Mutating a minibinder against a Leptospira toxin

The target is the toxin component of a putative toxin-antitoxin system from Leptospira alstonii, or possibly one domain of it: MIKKLIIEHKFTVTKSAQKTALNHFGFTEKEILNEIIGLQTSDFYKSMTSHHDHKLWQDVYKKEIVNLKTYIKIQIFNQNTVIISFKGNENL

The starting design is a 91-residue minibinder: SPPTPAEYRRLKREAKVVVKVLAELSERVLDARDRGDPAMTDSTFLLFARKVKEFNIAVHAGDFRGGLEAYGELLRRSPYAKREAEKILAQ

Predicted structure:
Amino acid sequence: MIKKLIIEHKFTVTKSAQKTALNHFGFTEKEILNEIIGLQTSDFYKSMTSHHDHKLWQDVYKKEIVNLKTYIKIQIFNQNTVIISFKGNENL
Amino acid sequence: SPPTPAEYRRLKREAKVVVKVLAELSERVLDARDRGDPAMTDSTFLLFARKVKEFNIAVHAGDFRGGLEAYGELLRRSPYAKREAEKILAQ
């Protein structure tokens, strides 16, 4: 579903995710979306529902990107993929 | 030739300052793009993103000299980044 929605241009990257992706990786929106499309089941960490809307699922992925442990949080909302977080876990 | 232990510590310390500067620069760059600031052209944005990527790849591999070179090239090639970095360091 996530890959299909991105291919159909049904996605949003939050400002917070854009800021940390740029700062931690130098990633533009295109590079963020390329990483999301490439996520594997082995990258999956957990699923959770939103505290305020138990029908709203949030999936967390962790993977290493350019030697940095990376935290990625995604949700589906109104048939749209929302990239909530795209950030490094470790700083210099 | 590899840096001496003293050189390594100095380069790492300098790179940590640049990490803080780049964090604030990244916020300013995105905010300028979001508001349509004419100083934030597409080429200025893409140059910034490229050099931040080169910096992070280098420092996460332990190559602090290479990271500092990428930062220096950013400042040489982007008058926008140079001016904003100077403002950040002056506060």
């Amino acid at each position: 579903m996530i890959k299909k929605l991105i291919i159909e241009h049904k996605f949003t990257v939050t400002k917070s995710a854009q800021k940390t992706a740029l700062n931690h990786f130098g990633f533009t929106e295109k590079e963020i979306l390329n990483e999301i499309i490439g996520l594997q089941t082995s990258d999956f960490y957990k699923s959770m529902t939103s505290h305020h809307d138990h029908k709203l699922w949030q999936d967390v992925y962790k993977k290493e990107i350019v030697n940095l442990k990376t935290y990625i949080k995604i949700q589906i909302f109104n048939q749209n993929t929302v990239i909530i977080s795209f950030k490094g876990n470790e700083n210099l | 030739s590899p840096p001496t232990p003293a050189e390594y510590r100095r380069l790492k310390r300098e790179a940590k300052v640049v990490v803080k500067v780049l964090a604030e620069l990244s916020e300013r760059v995105l905010d300028a793009r979001d508001r349509g600031d004419p100083a934030m052209t597409d080429s200025t944005f893409l140059l910034f993103a490229r050099k931040v990527k080169e910096f992070n790849i280098a420092v996460h591999a332990g190559d602090f000299r290479g990271g500092l070179e990428a930062y220096g090239e950013l400042l040489r090639r982007s008058p926008y980044a140079k001016r904003e970095a100077e403002k950040i360091l002056a506060q």

The site centres on a target helix bearing Lys15, Gln18, Lys19, Leu22, Asn23 and His24, and the loop that follows, Gly26 to Thr28. It extends to Val66, Asn67, Leu68 and the terminal Leu92. All structures and binding effects here are computed, not measured. Each mutant is made from and compared with the template, meaning the best design so far, and mutations are always in the binder.

Problem: Gly72, in binder helix 3, has no steady contact with the target. Is Gly72→Ala likely to gain or lose affinity?

Solution: Likely neither; predicted affinity holds. Alanine generally suits a helix better than glycine, but it makes no steady contact either, and the template stays.

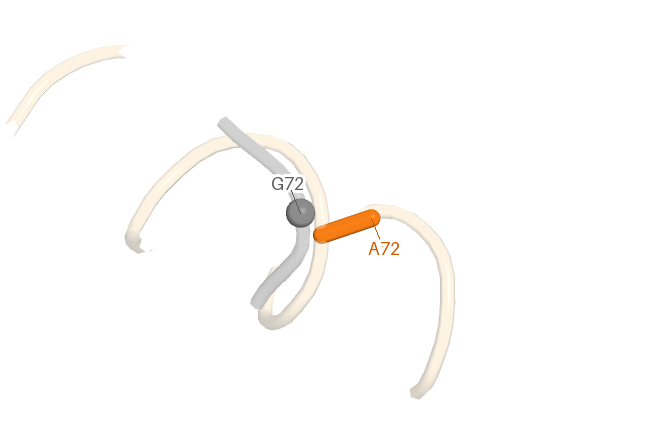
Gly72→Ala, with the old side chain gray and the new one orange; target residues, blue in other close-ups, are too distant to draw. Each close-up shows one of several predicted models, with close polar atoms joined by dashes; the text goes by what most predictions agree on, which may be fewer bonds.

Problem: Leu30, in helix 1, rests against the target's Gln18, Lys19 and Leu22. Is binding preserved with Leu30→Met?

Solution: Yes, it is predicted to be essentially preserved. Methionine, similarly hydrophobic, touches the same residues. Binder Asp31 gains a salt bridge to target Lys19 with no clear benefit, so the template is unchanged.

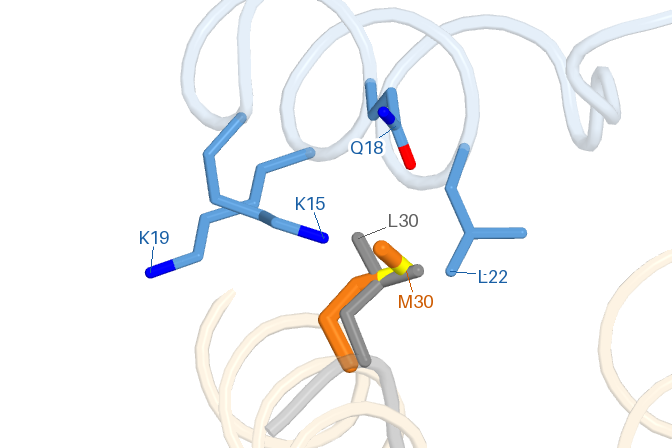
Leu30→Met beside target Lys15, Gln18, Lys19 and Leu22.

Problem: Val19, in helix 1, leans on target Leu92. Would Val19→Gln be a gain or a loss?

Solution: Neither one, in the prediction. Glutamine still meets Leu92, perhaps through the carbons below its polar tip. Valine stays.

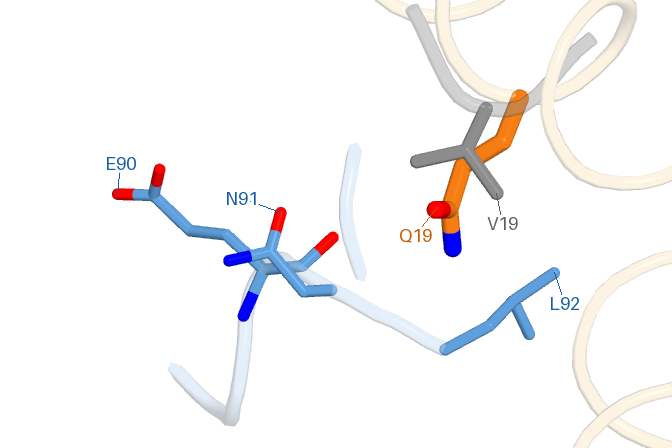
Val19→Gln near target Glu90, Asn91 and Leu92.

Problem: Ser26, in helix 1, touches target Leu22 and Asn23, while His60, in helix 2, touches target Leu68. Is Ser26→Gln with His60→Glu an upgrade?

Solution: No, it is a severe predicted downgrade, with no reliable placement on the target. Glutamine may be too long for its space, or glutamate's charge may suit a leucine neighbour poorly, but the effects cannot be separated.

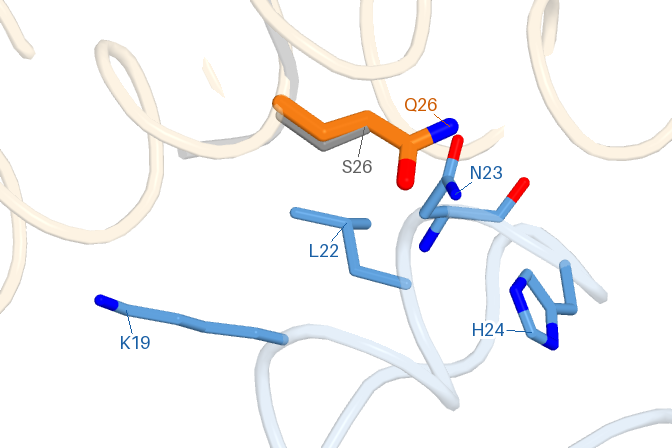
Ser26→Gln laid onto the earlier design's pose, with target Lys19, Leu22, Asn23 and His24.

Problem: Lys53, in helix 2, lies against the target's Gly26 and Phe27 and forms a salt bridge with its Glu31. In which direction does Lys53→Tyr move binding?

Solution: No real change is predicted. Tyrosine gives up the salt bridge and settles against target Phe25, Phe27 and Val66, so hydrophobic packing may offset the lost charge pair. The template keeps lysine.

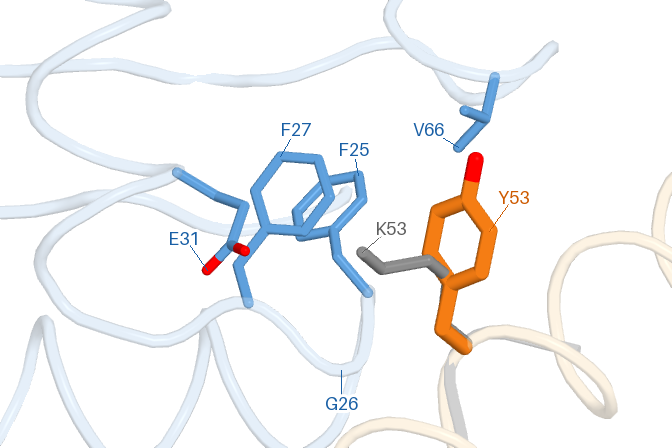
Lys53→Tyr with target Phe25, Gly26, Phe27, Glu31 and Val66.

Problem: In helix 2, Ala49 grazes target Leu22, Gly26 and Thr28, and Val52 sits on that same glycine. Would a mutant with Ala49→Thr and Val52→Tyr bind better or worse?

Solution: Far worse, by prediction, and no convincing complex emerges. Glycine lets a helix approach closely, so added bulk may force the surfaces apart, though either mutation could be responsible.

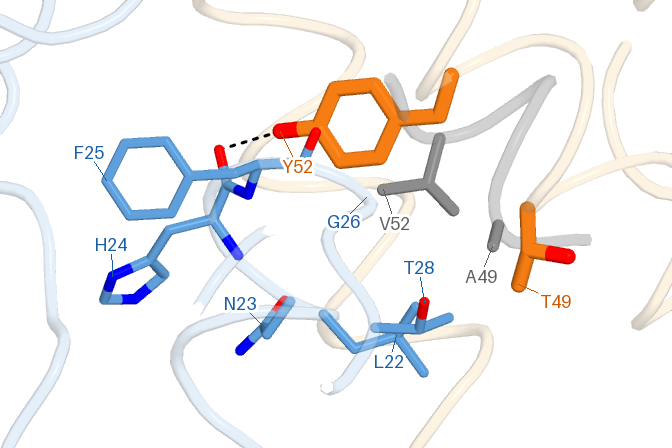
Ala49→Thr and Val52→Tyr with target Leu22 through Gly26 and Thr28.

Problem: Phe45, in helix 2, only brushes target Leu22 and Thr28. Is Phe45→Val likely to gain or lose affinity?

Solution: It is predicted to lose affinity. Valine makes no steady target contact, and binder Lys53 loses its packing against target Gly26 and Phe27. The large ring may help seat helix 2 along that loop.

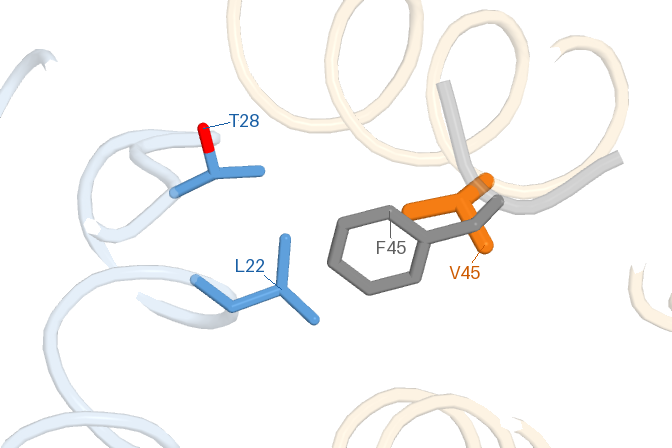
Phe45→Val near target Leu22 and Thr28.

Problem: Val19 contacts target Leu92, and Phe48, in helix 2, contacts target Leu22. Is binding preserved with Val19→Pro and Phe48→Asn?

Solution: No, predicted binding is greatly reduced, and the binder's placement becomes uncertain. Proline tends to break helices, and asparagine is a small, polar substitute for an aromatic ring. Either could do the damage.

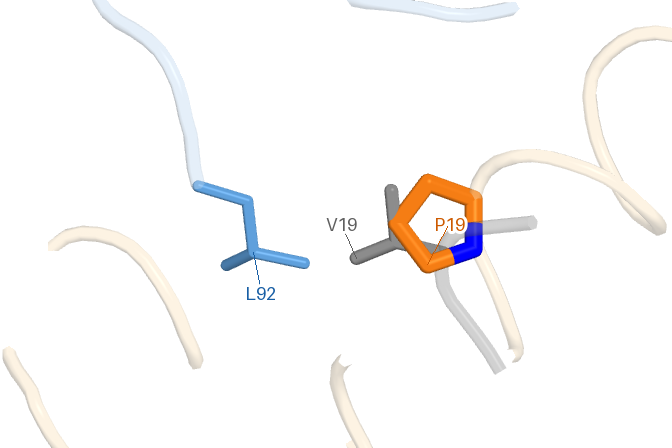
Val19→Pro beside target Leu92.

Problem: In helix 1, Val29 lightly touches target Leu22, while Leu30 meets target Gln18, Lys19 and Leu22. Would Val29→Ala with Leu30→Val be a gain or a loss?

Solution: A predicted gain, and this mutant becomes the template. Val30 keeps Gln18 and Lys19 but lets go of Leu22. Binder Asp31 now forms salt bridges with target Lys15 and Lys19, and binder Asp34 packs against Lys15, although binder Glu27 loses its bridge to Lys19. Smaller side chains may let this acidic stretch fit the lysines better.

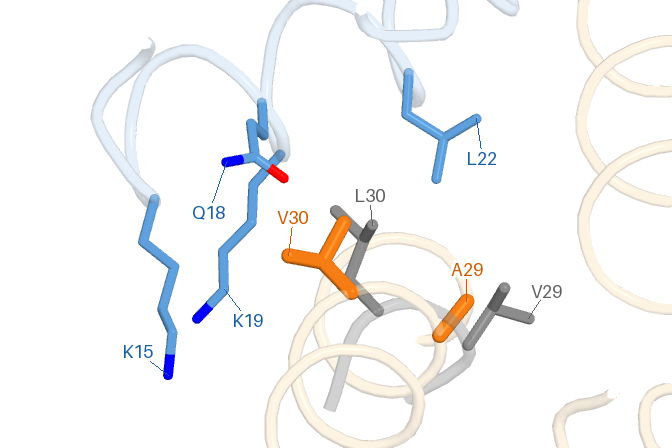
Val29→Ala and Leu30→Val facing target Lys15, Gln18, Lys19 and Leu22.

Problem: Val30 now rests on target Gln18 and Lys19. With Ala29 retained, is Val30→Leu an upgrade?

Solution: No, it is a predicted downgrade. Leucine regains target Leu22, but binder Asp31 loses its bridge to Lys19, and binder Asp34 and Phe45 stop packing against target Lys15 and Thr28, respectively. This isolates position 30: next to Ala29, valine is preferred, probably because it lets other residues engage.

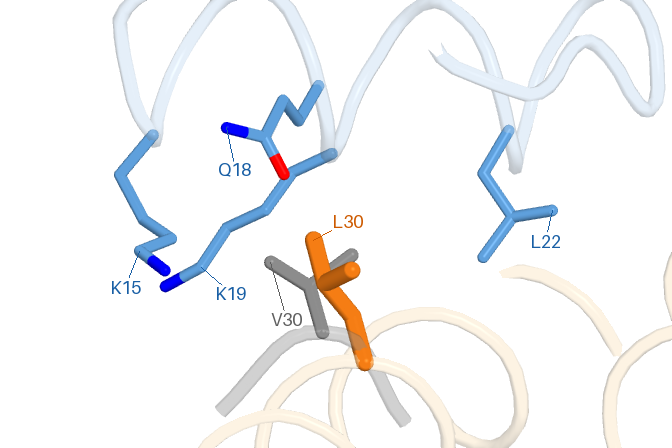
Val30→Leu facing target Lys15, Gln18, Lys19 and Leu22.

Problem: Ala23, in helix 1, hydrogen-bonds through its backbone to target Asn23, and Ser26 touches target Leu22 and Asn23. Which way does binding move with Ala23→Met and Ser26→Thr?

Solution: Sharply downward, in the prediction. Thr26 keeps serine's partners, but Met23 loses the hydrogen bond and hardly reaches Asn23. Binder Val30, Phe45 and Val52 also lose contacts, suggesting that extra bulk here unsettles both helices.

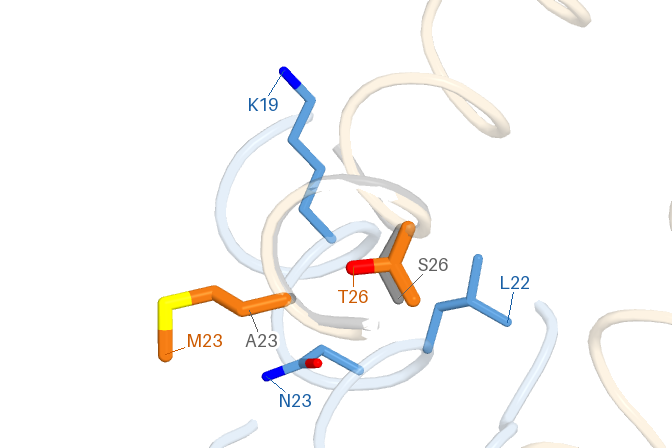
Ala23→Met and Ser26→Thr with target Lys19, Leu22 and Asn23.

Problem: Asn56, in helix 2, hydrogen-bonds to the backbone of target Asn23 and His24. Would Asn56→Arg bind better or worse?

Solution: Better; predicted binding improves, and Arg56 joins the template. It hydrogen-bonds to both the backbone and side chain of Asn23 and lies against His24. Binder His60 also gains packing and a hydrogen bond at target Asn67. Arginine's reach and multiple donors plausibly suit this cluster of acceptors.

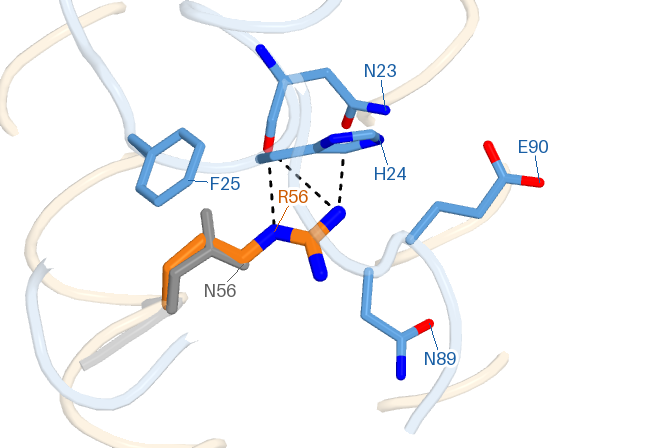
Asn56→Arg among target Asn23, His24, Phe25, Asn89 and Glu90.

Problem: Ser26 contacts target Leu22 and Asn23, while His60 touches target Asn67 and bonds to its backbone. Is Ser26→Thr with His60→Asn likely to gain or lose affinity?

Solution: Likely neither; computed affinity holds and the template stays. Thr26 keeps the same partners, and Asn60 bonds to the backbone of target Val66. Binder Ala23 loses its hydrogen bond, and Val30 its contact with target Gln18. Since threonine is tolerated here, Met23 looks the likelier cause of the earlier drop, though the backgrounds differ.

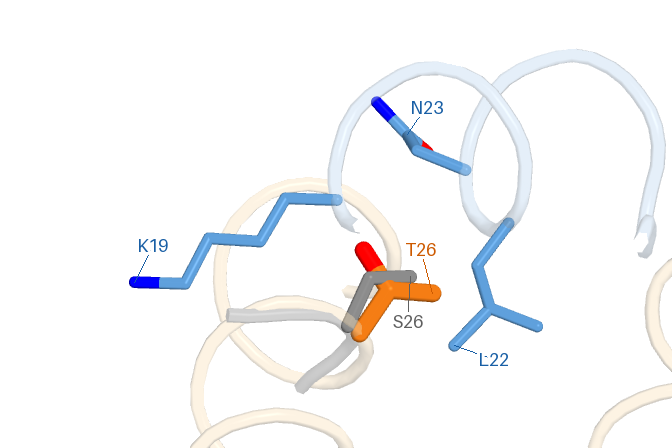
Ser26→Thr with target Lys19, Leu22 and Asn23.

Problem: Phe64, in helix 3, only skims target Leu92. Is binding preserved with Phe64→Tyr?

Solution: Yes, modelled binding is essentially preserved. Tyrosine rests more fully on Leu92, but the similar ring brings no clear advantage and is not kept.

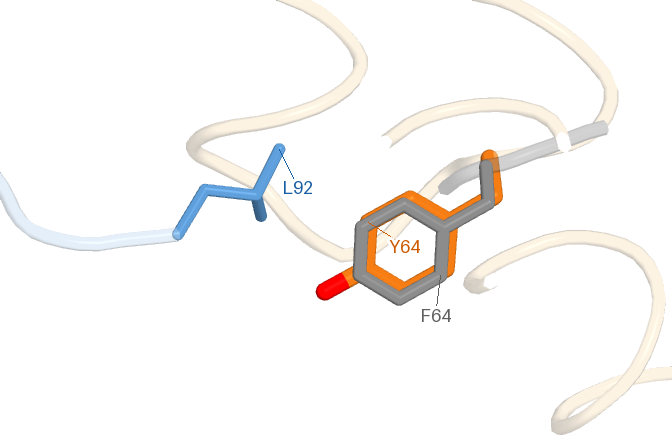
Phe64→Tyr beside target Leu92.

Problem: Arg76, in helix 3, has no lasting target contact. Would Arg76→Glu be a gain or a loss?

Solution: Neither is predicted. Glutamate also stays clear of the target, which probably explains why reversing the charge matters so little. Arginine remains.

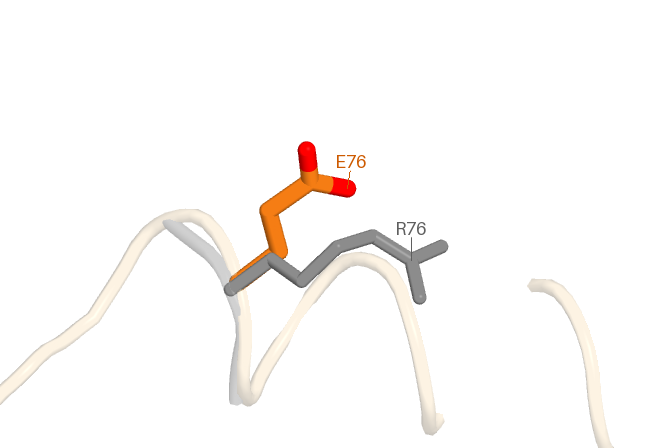
Arg76→Glu, with no target residue close enough to draw.

Problem: Arg35, in helix 1, and Asp42, in helix 2, both lack steady target contacts. Is Arg35→Ala with Asp42→Glu an upgrade?

Solution: No, it is a predicted sideways move. Neither replacement engages the target, and the template stands.

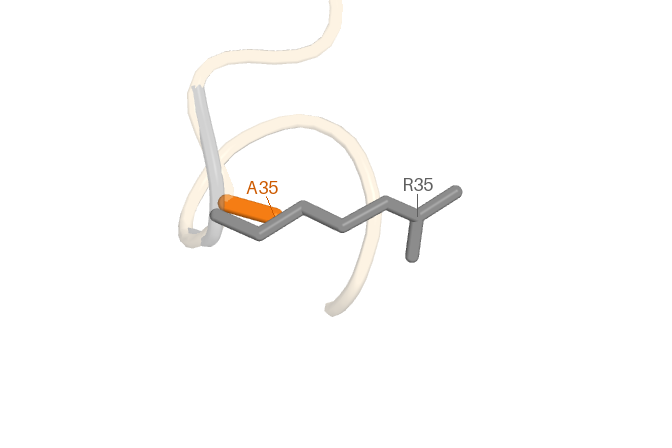
Arg35→Ala, with no target residue close enough to draw.

The best design overall carries Val29→Ala, Leu30→Val and Asn56→Arg, and is predicted to bind far better than the start, with a confidently modelled interface: SPPTPAEYRRLKREAKVVVKVLAELSERAVDARDRGDPAMTDSTFLLFARKVKEFRIAVHAGDFRGGLEAYGELLRRSPYAKREAEKILAQ

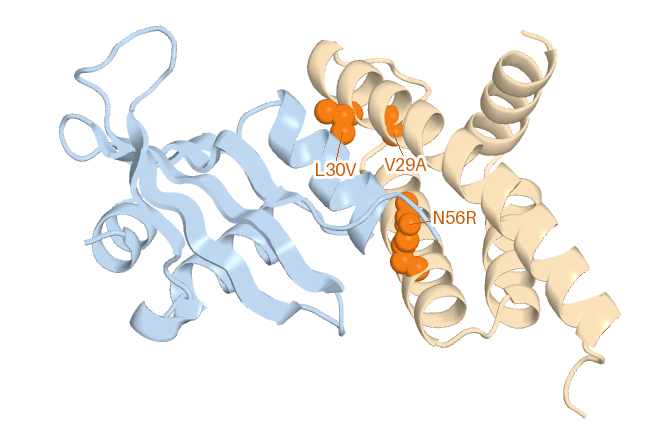
The final complex, target pale blue and binder pale orange, with side chains that differ from the start as orange spheres.

On binder helix 1, the predictions favor compact residues beside an acidic patch: valine over leucine at 30, alongside Ala29, with Asp31 pairing with target Lys15 and Lys19. On helix 2, they favor phenylalanine over valine at 45, and a long hydrogen-bond donor, arginine, at 56 to engage target Asn23 and His24. Binder Ala23, Ser26, Phe48 and Val52 complete the close fit around target Leu22, Asn23 and Gly26.

The predictions allow some freedom at binder positions 19, 53 and 64, where glutamine, tyrosine and tyrosine respectively maintain packing, and show little effect from the mutations away from the interface. They argue against much larger residues at 23, 26 and 52, threonine at 49, proline at 19, a small polar residue at 48 and glutamate at 60, although each of those warnings rests on a double mutant.